Biochemist: What are the two sequences?

The target, a betaproteobacterial benzil reductase ((S)-benzoin forming): MSPSSPIRAIVTGHTRGLGASLAEQLLTRGVAVLGLSRSRHATLKERFPALLDEIELELSDPTRVAQWVATDALRSFVSGAQSVLLINNAGMVQPIGPIEGQNAADIATAVSLNVATPLMLASALAATSVDATDRRIMHISSGAARNAYPGWSIYCATKAALDHHARAVALDANRALRICSLAPGVIDTNMQAEIRSSGEEQFPMREKFEDLKRNGQLSTPEQCATQLLDYAFSDAFGQTPVADIREVAKQA

The starting design, an 89-residue minibinder: DDDDDDDALQELIEEFLQAFAQEIKDSDADGDQLELVIEIIKAAIQAALDIADDDDDDDDDDDYDESIDEIIDLFLDAMEMVQAVLNQY

Predicted complex (target, then binder):
């Protein structure tokens, strides 16, 4: 059964953290949402019974994901929609540590969750939504995609893969399709307040942190999701295939 | 001065450590999540120290500001990863 909304979104990892905030805000805006996660969100289906569909799916199991995309479930969800949005948000950071200590099964799980599944869902969205007039894919990337750090080699590699996937897809000139691999930035829980209240004078550090706040580069959890969705629905989305929300949110 | 630069780096590290600790405190992290978070923080501190060591071959004040910006970006990336673990998908 097709949802009633003309805009339909698929969100992976929608039950906690950023994914839950994204799903809730989409639903509040009247967007129909298909949530793909290992579990169901505690309250969102009860709160938005007509707009939210949830499918329990182990996204780190690429065989299960491939089987799921081969069903009619995604095609049925997007059927009749004018606008579709895929947010590839699910991910994991492990394994963390020096390369000789990284477990092969853990690496396979990370690559499956962070790379294989986003790529499979992007392909499936494009294949099932050919009649939509506005199709958007957002990979939730990381600053670690653009900078490499010791101990983070797998996470860095997997997020860089999303960036490069977005670059390549942008070159395909797909009809009505936009893609962006987007770093979500840091959620400002208490970092700004602690830095400002240190009491000790550190002109360069204090000025740099004040610039981060002034330019909207530190945001609350709700503000982060709002910024991501405002950008995802903006005319600017996909003008660059790799972006950082802190840079694109500064648009005049 | 070199001593002023070391004090600024140490204060930056301490401020981010306090921020990391507060993020952990505000969460309901289990032992596995905490272990991952600690590994992320350890790697970030080591990377910050490596950035500071690379700066020792330059006498230019502009390089000091560039190193501080790089260390801030590093710690912001580390916090992003800590938040990903604590709010795991």
């Amino acid at each position: 059964m097709s949802p009633s909304s003309p805009i339909r979104a698929i969100v992976t990892g929608h039950t906690r953290g950023l994914g839950a905030s994204l799903a809730e805000q989409l639903l509040t805006r009247g967007v129909a949402v298909l949530g793909l996660s290992r579990s169901r969100h505690a309250t969102l289906k009860e709160r938005f019974p007509a707009l939210l569909d949830e499918i329990e799916l182990e996204l780190s199991d690429p065989t299960r994901v491939a089987q799921w995309v081969a069903t009619d479930a995604l095609r049925s969800f997007v059927s009749g929609a004018q606008s579709v949005l895929l947010i590839n948000n699910a991910g994991m950071v492990q394994p963390i540590g020096p390369i000789e200590g990284q477990n092969a099964a853990d690496i396979a799980t990370a690559v499956s969750l962070n790379v294989a599944t986003p790529l499979m869902l992007a392909s499936a969205l494009a294949a099932t939504s050919v009649d939509a007039t506005d199709r958007r894919i957002m990979h939730i990337s990381s600053g670690a995609a653009r900078n490499a750090y010791p101990g983070w080699s797998i996470y860095c590699a997997t997020k860089a893969a999303l960036d490069h996937h977005a670059r390549a897809v942008a070159l395909d000139a797909n009809r009505a399709l936009r893609i962006c691999s987007l770093a979500p930035g840091v959620i400002d829980t208490n970092m700004q307040a602690e830095i400002r209240s240190s009491g000790e004078e550190q002109f360069p550090m204090r000025e740099k942190f004040e610039d981060l706040k002034r330019n909207g580069q530190l945001s609350t959890p709700e503000q982060c999701a709002t910024q991501l969705l405002d950008y995802a629905f903006s005319d600017a989305f996909g003008q660059t295939p790799v972006a950082d929300i802190r840079e694109v949110a500064k648009q005049a | 001065d070199d001593d002023d630069d070391d004090d600024a780096l140490q204060e930056l590290i301490e401020e981010f450590l306090q921020a990391f600790a507060q993020e952990i405190k505000d969460s309901d992290a289990d032992g596995d999540q905490l272990e991952l978070v600690i590994e992320i923080i350890k790697a970030a501190i080591q990377a910050a120290l490596d950035i500071a060591d690379d700066d020792d071959d330059d006498d230019d004040d502009d390089d000091y500001d560039e190193s501080i910006d790089e260390i801030i970006d590093l710690f912001l990336d580390a916090m992003e990863m800590v938040q990903a673990v604590l709010n795991q998908y």

And where do they meet?

Structural biologist: The binder's first helix lies against target Met191 and Phe209, and its second covers target Ile96, Pro150 and Trp152. Its third runs past target Ser142, Tyr149 and Val186. All structures and binding outcomes here are computed, with no measurements behind them.

Biochemist: What does E15D do, in the first helix?

Structural biologist: The calculation sees essentially no difference. Binder Glu15 rests against target Ser198, while the shorter aspartate finds no lasting partner. That contact seems to matter little, and the starting sequence remains the working design.

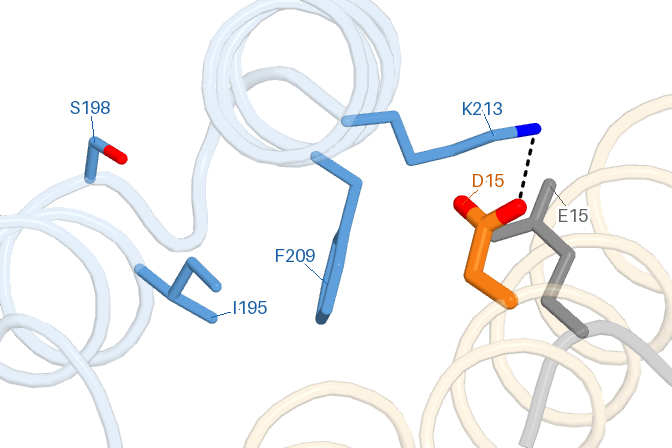
E15D near target Ser198, Phe209 and Lys213, with the old side chain gray, the new one orange and target residues blue. Here and below, any dashes link polar atoms that lie close in one sampled model; the text follows the consensus of the predictions, so the two can differ.

Biochemist: And L12F/L74A, in the first and third helices?

Structural biologist: The predicted effect is positive, so this becomes the working design. Binder Leu12 touches target Met205 and Phe209, whereas Phe12 keeps only Met205. Binder Ala74 still meets target Tyr149, as the leucine does. These contacts don't explain the gain, and neither mutation can be credited separately.

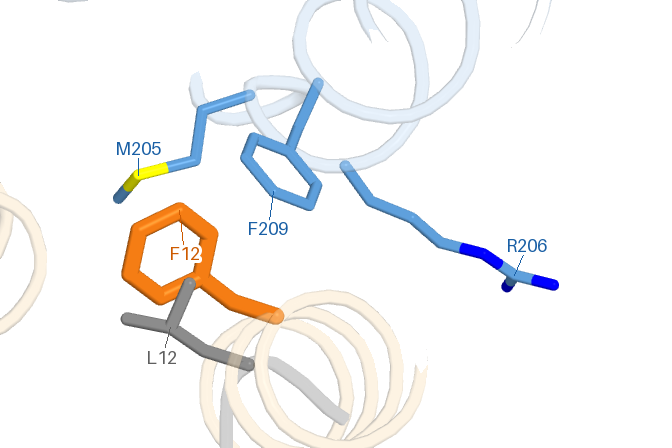
L12F beside target Met205, Arg206 and Phe209.

Biochemist: What about D73E, in the third helix?

Structural biologist: It scores level with the working design and is set aside. Binder Asp73 has a salt bridge to target Arg196 and a backbone hydrogen bond to target Tyr149. The longer glutamate gives up both and pairs with target Arg246, apparently an even trade.

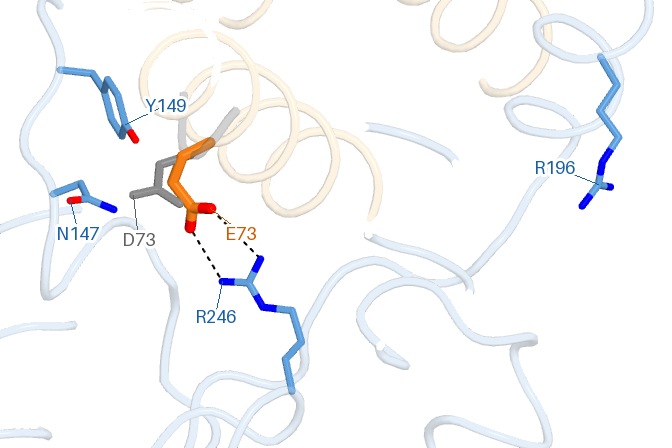
D73E among target Tyr149, Arg196 and Arg246.

Biochemist: How does E15W fare?

Structural biologist: No real change is predicted, so Glu15 stays. In the working design, this binder glutamate bridges to target Arg206 and Lys213 and touches Phe209, but also sits near the like-charged Glu210. Tryptophan lies against Phe209 and Lys213. Losing attraction and repulsion together may roughly cancel out.

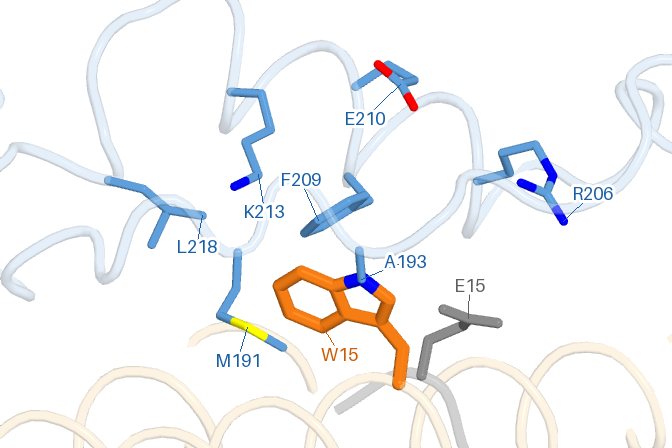
E15W with target Arg206, Phe209, Glu210 and Lys213.

Biochemist: And Q18N, a turn further along?

Structural biologist: The calculation is indifferent, and it isn't kept. Binder Gln18 hydrogen-bonds to target Lys213, while the shorter asparagine only grazes target Glu194. Binder Phe12 also picks up target Phe203. The hydrogen bond looks dispensable.

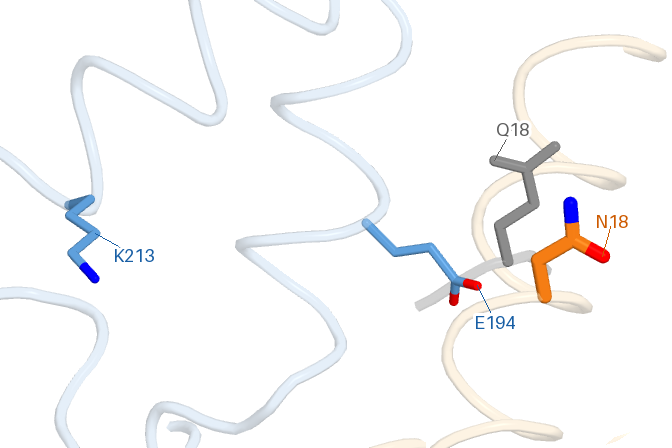
Q18N near target Glu194 and Lys213.

Biochemist: What happens with A43Y, in the second helix?

Structural biologist: This candidate is expected to be a much stronger binder, and it becomes the working design. Binder Ala43 hardly reaches target Pro150 and Trp152. Tyrosine settles against target Ile96, Gly97, Pro150 and Gly151. Glycines leave the backbone accessible and proline offers a nonpolar ring, so a broad aromatic side chain probably covers surface that a methyl group leaves bare.

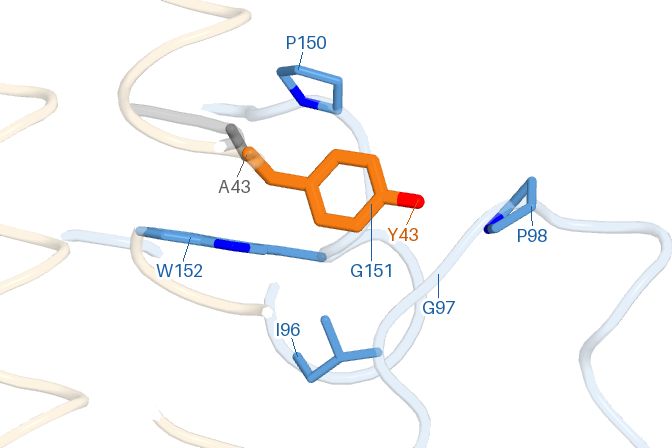
A43Y against target Ile96, Gly97, Pro150 and Gly151.

Biochemist: What about Q22N/E80Q, in the first and third helices?

Structural biologist: The pair scores about the same as the working design and isn't adopted. Binder position 22 has no stable partner either way. Binder Glu80 hydrogen-bonds to target Ser142 and the Gly143 backbone, and lies against Pro184 and Val186. Glutamine keeps Ser142 and Pro184, loses Val186, and switches its backbone bond to target Ser141. The binder also shifts, rearranging the first helix's contacts.

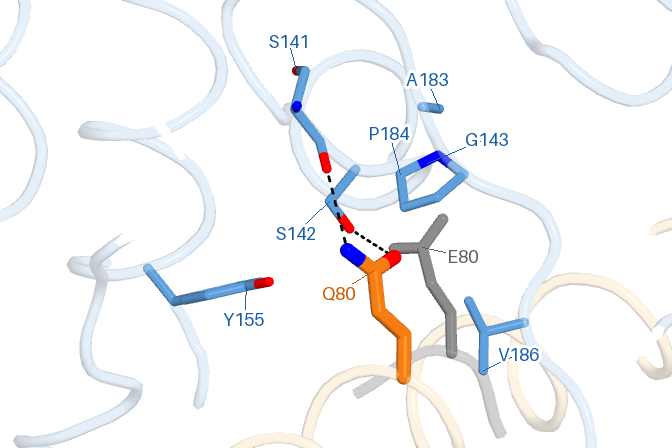
E80Q among target Ser141, Ser142, Gly143 and Pro184.

Biochemist: And E11M/Y64W, in those same helices?

Structural biologist: The predicted effect is neutral, so neither is retained. Binder Glu11 has a salt bridge to target Arg206, which methionine exchanges for contact with target Gln202. Binder Tyr64 only brushes target Glu201, and tryptophan makes no consistent contact. Aromatic bulk presumably offers little without a surface to rest on.

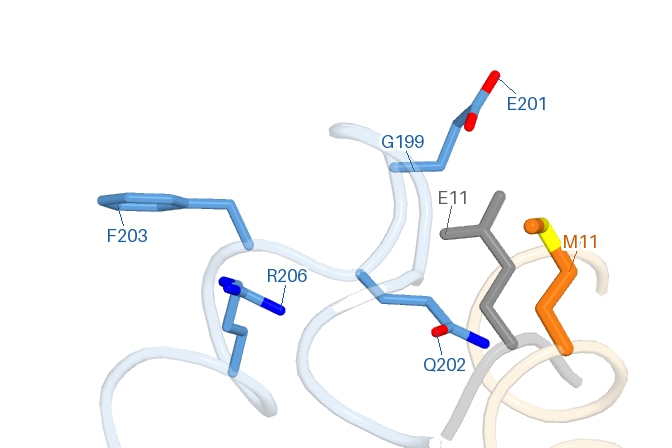
E11M near target Gln202 and Arg206.

Biochemist: How does F16L/E80K come out?

Structural biologist: It is strongly disfavored by the calculation and is dropped. No reliable binding arrangement emerges, so there are no new contacts to read. In the working design, binder Phe16 touches target Phe209, and binder Glu80 bonds to target Ser142 and Gly143. Lysine is longer, positive and unable to accept hydrogen bonds through its side chain, so it may not suit that spot. The loss of the Phe16 ring could also be responsible.

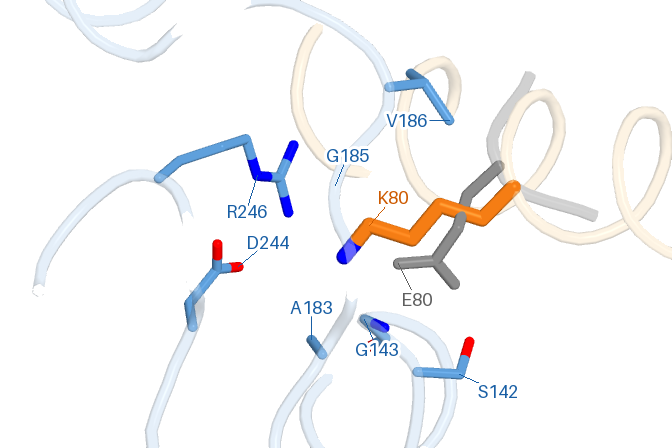
E80K laid onto the earlier design's pose, near target Ser142, Gly143, Val186 and Arg246.

Biochemist: What about E15A/Q83R, again in the first and third helices?

Structural biologist: That candidate scores below the working design and is discarded. Binder Ala15 only skims target Lys213, losing the glutamate's salt bridge there and its contacts with target Arg206 and Phe209. Binder Arg83 keeps the glutamine's contact with target Val186 and adds a hydrogen bond to the Ser219 backbone. Binder Phe16 and Gln18 lose their partners too. A looser first helix might be the cost, but the arginine could share the blame.

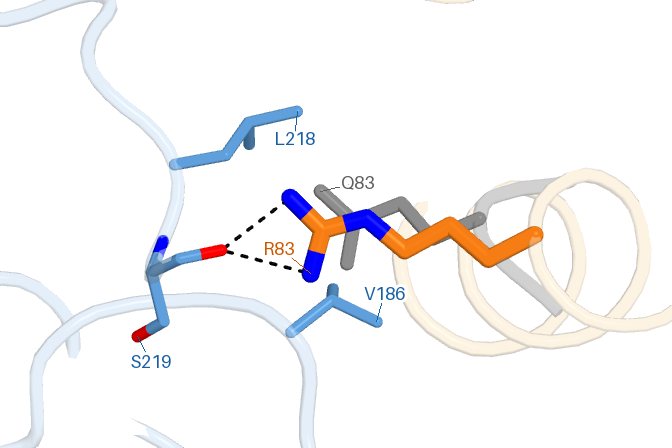
Q83R beside target Val186, Leu218 and Ser219.

Biochemist: And Q88N/Y89W, at the C-terminus?

Structural biologist: The prediction hardly moves, and the working design stands. Binder Gln88 and Tyr89 contact the target only lightly, around its Arg16. In a shifted pose, Asn88 rests on Arg16, and Trp89 on target Gly17, Leu18 and Pro184. Binder Ile72 meanwhile loses target Met205, which may offset the closer fit at the tip.

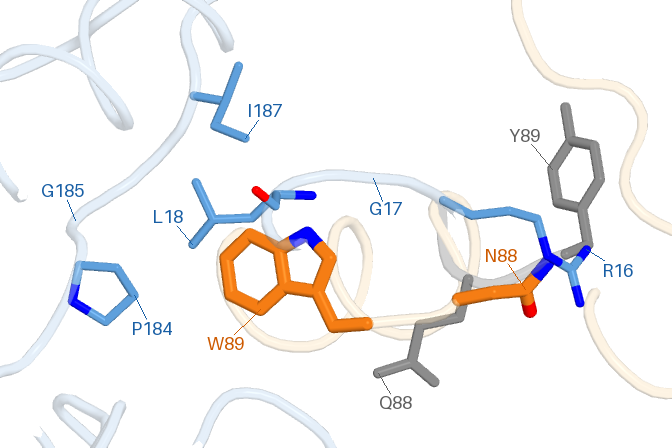
Q88N/Y89W near target Arg16, Gly17, Leu18 and Pro184, with the old binder laid onto the new pose.

Biochemist: What does L36A/A47G do to the second helix?

Structural biologist: It is expected to make a weaker binder, so it isn't carried forward. Binder Leu36 spans target Val93, Gln94 and Ile96, while alanine reaches only Gln94. Binder Ala47 sits on target Pro150, which glycine scarcely meets. Both mutations remove nonpolar contact, and glycine can also destabilize a helix, though their shares can't be separated.

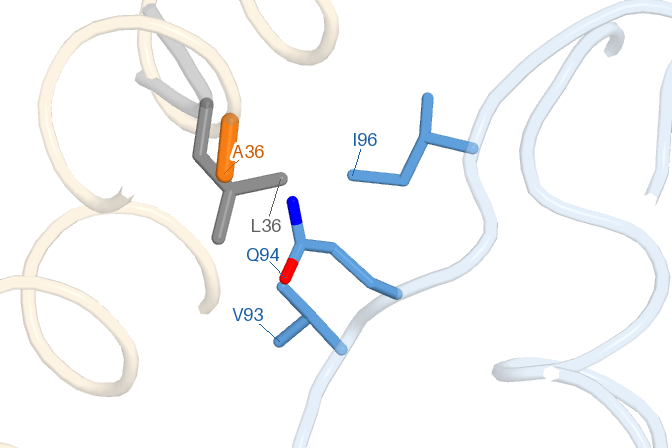
L36A beside target Val93, Gln94 and Ile96.

Biochemist: And E80Q by itself?

Structural biologist: It is neither favored nor disfavored, so Glu80 stays. The binder shifts again, with Gln80 bonding to target Ser142 and to the backbone of Ser141 instead of Gly143. This suggests that a negative charge is optional here, provided the side chain fits and can hydrogen-bond.

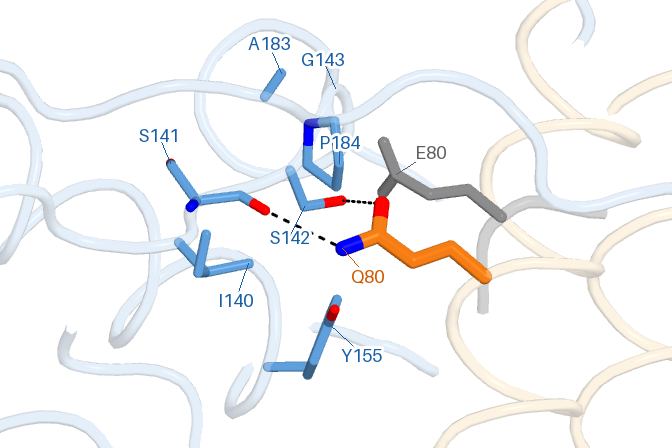
E80Q with target Ser141, Ser142, Gly143 and Pro184.

Biochemist: What about E15W/Q83D?

Structural biologist: The calculation favors it, and it becomes the working design. The pose changes, and binder Trp15 lies on target Met191 and Glu194, away from the glutamate's neighbors Arg206, Phe209, Glu210 and Lys213. Binder Asp83 gives up the glutamine's contact with target Val186 and finds no regular partner. Elsewhere, binder Asp69 gains a salt bridge to target Lys208, and binder Asn87 a backbone hydrogen bond to target Leu18. E15W alone is neutral in the design lacking Tyr43, and Q83D never appears alone, so the gain may come from the overall repositioning.

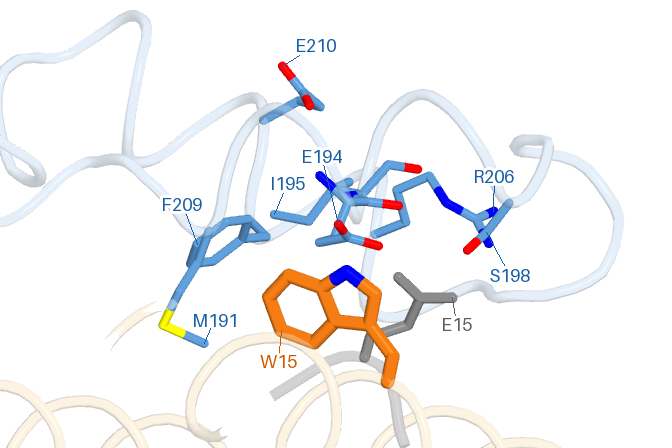
E15W with target Met191, Glu194, Arg206 and Phe209.

Biochemist: Which design is best overall?

Structural biologist: That last candidate, carrying L12F/E15W/A43Y/L74A/Q83D. It scores far above the start, and its interface is predicted with confidence.

Its sequence: DDDDDDDALQEFIEWFLQAFAQEIKDSDADGDQLELVIEIIKYAIQAALDIADDDDDDDDDDDYDESIDEIIDAFLDAMEMVDAVLNQY

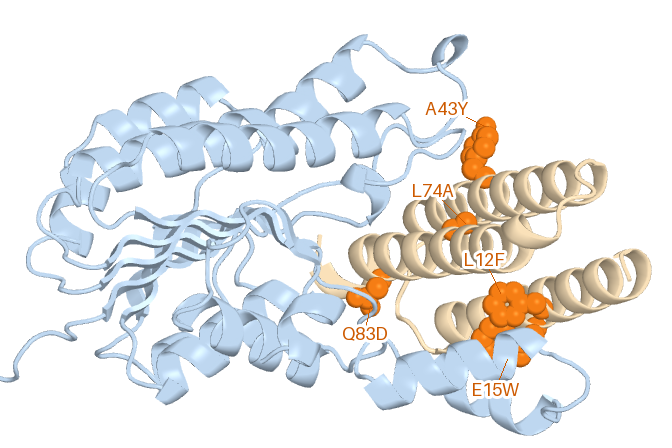
The final complex, with the target pale blue, the binder pale orange and side chains that differ from the start as orange spheres.

Biochemist: So what does this target want from a binder?

Structural biologist: Most clearly, the predictions favor an aromatic ring, here tyrosine, at binder position 43, over target Ile96, Gly97, Pro150 and Gly151. Nonpolar binder residues Leu36, Ile40 and Ala47 flank it. At binder position 80, they accept glutamate or glutamine bonding to target Ser142.

In the final model, binder Asp77 hydrogen-bonds to target Asn147 and Tyr149, and binder Met81 nestles against target Val93, Trp152 and Tyr155, though no candidate varies either. Binder Trp15 covers target Met191, but is favored only in a design that also has Tyr43 and Asp83.

The calculation argues against trimming binder positions 36 and 47 together, against E15A/Q83R, and above all against F16L/E80K. Exchanging salt bridges or shortening polar side chains along the first helix brings no predicted gain.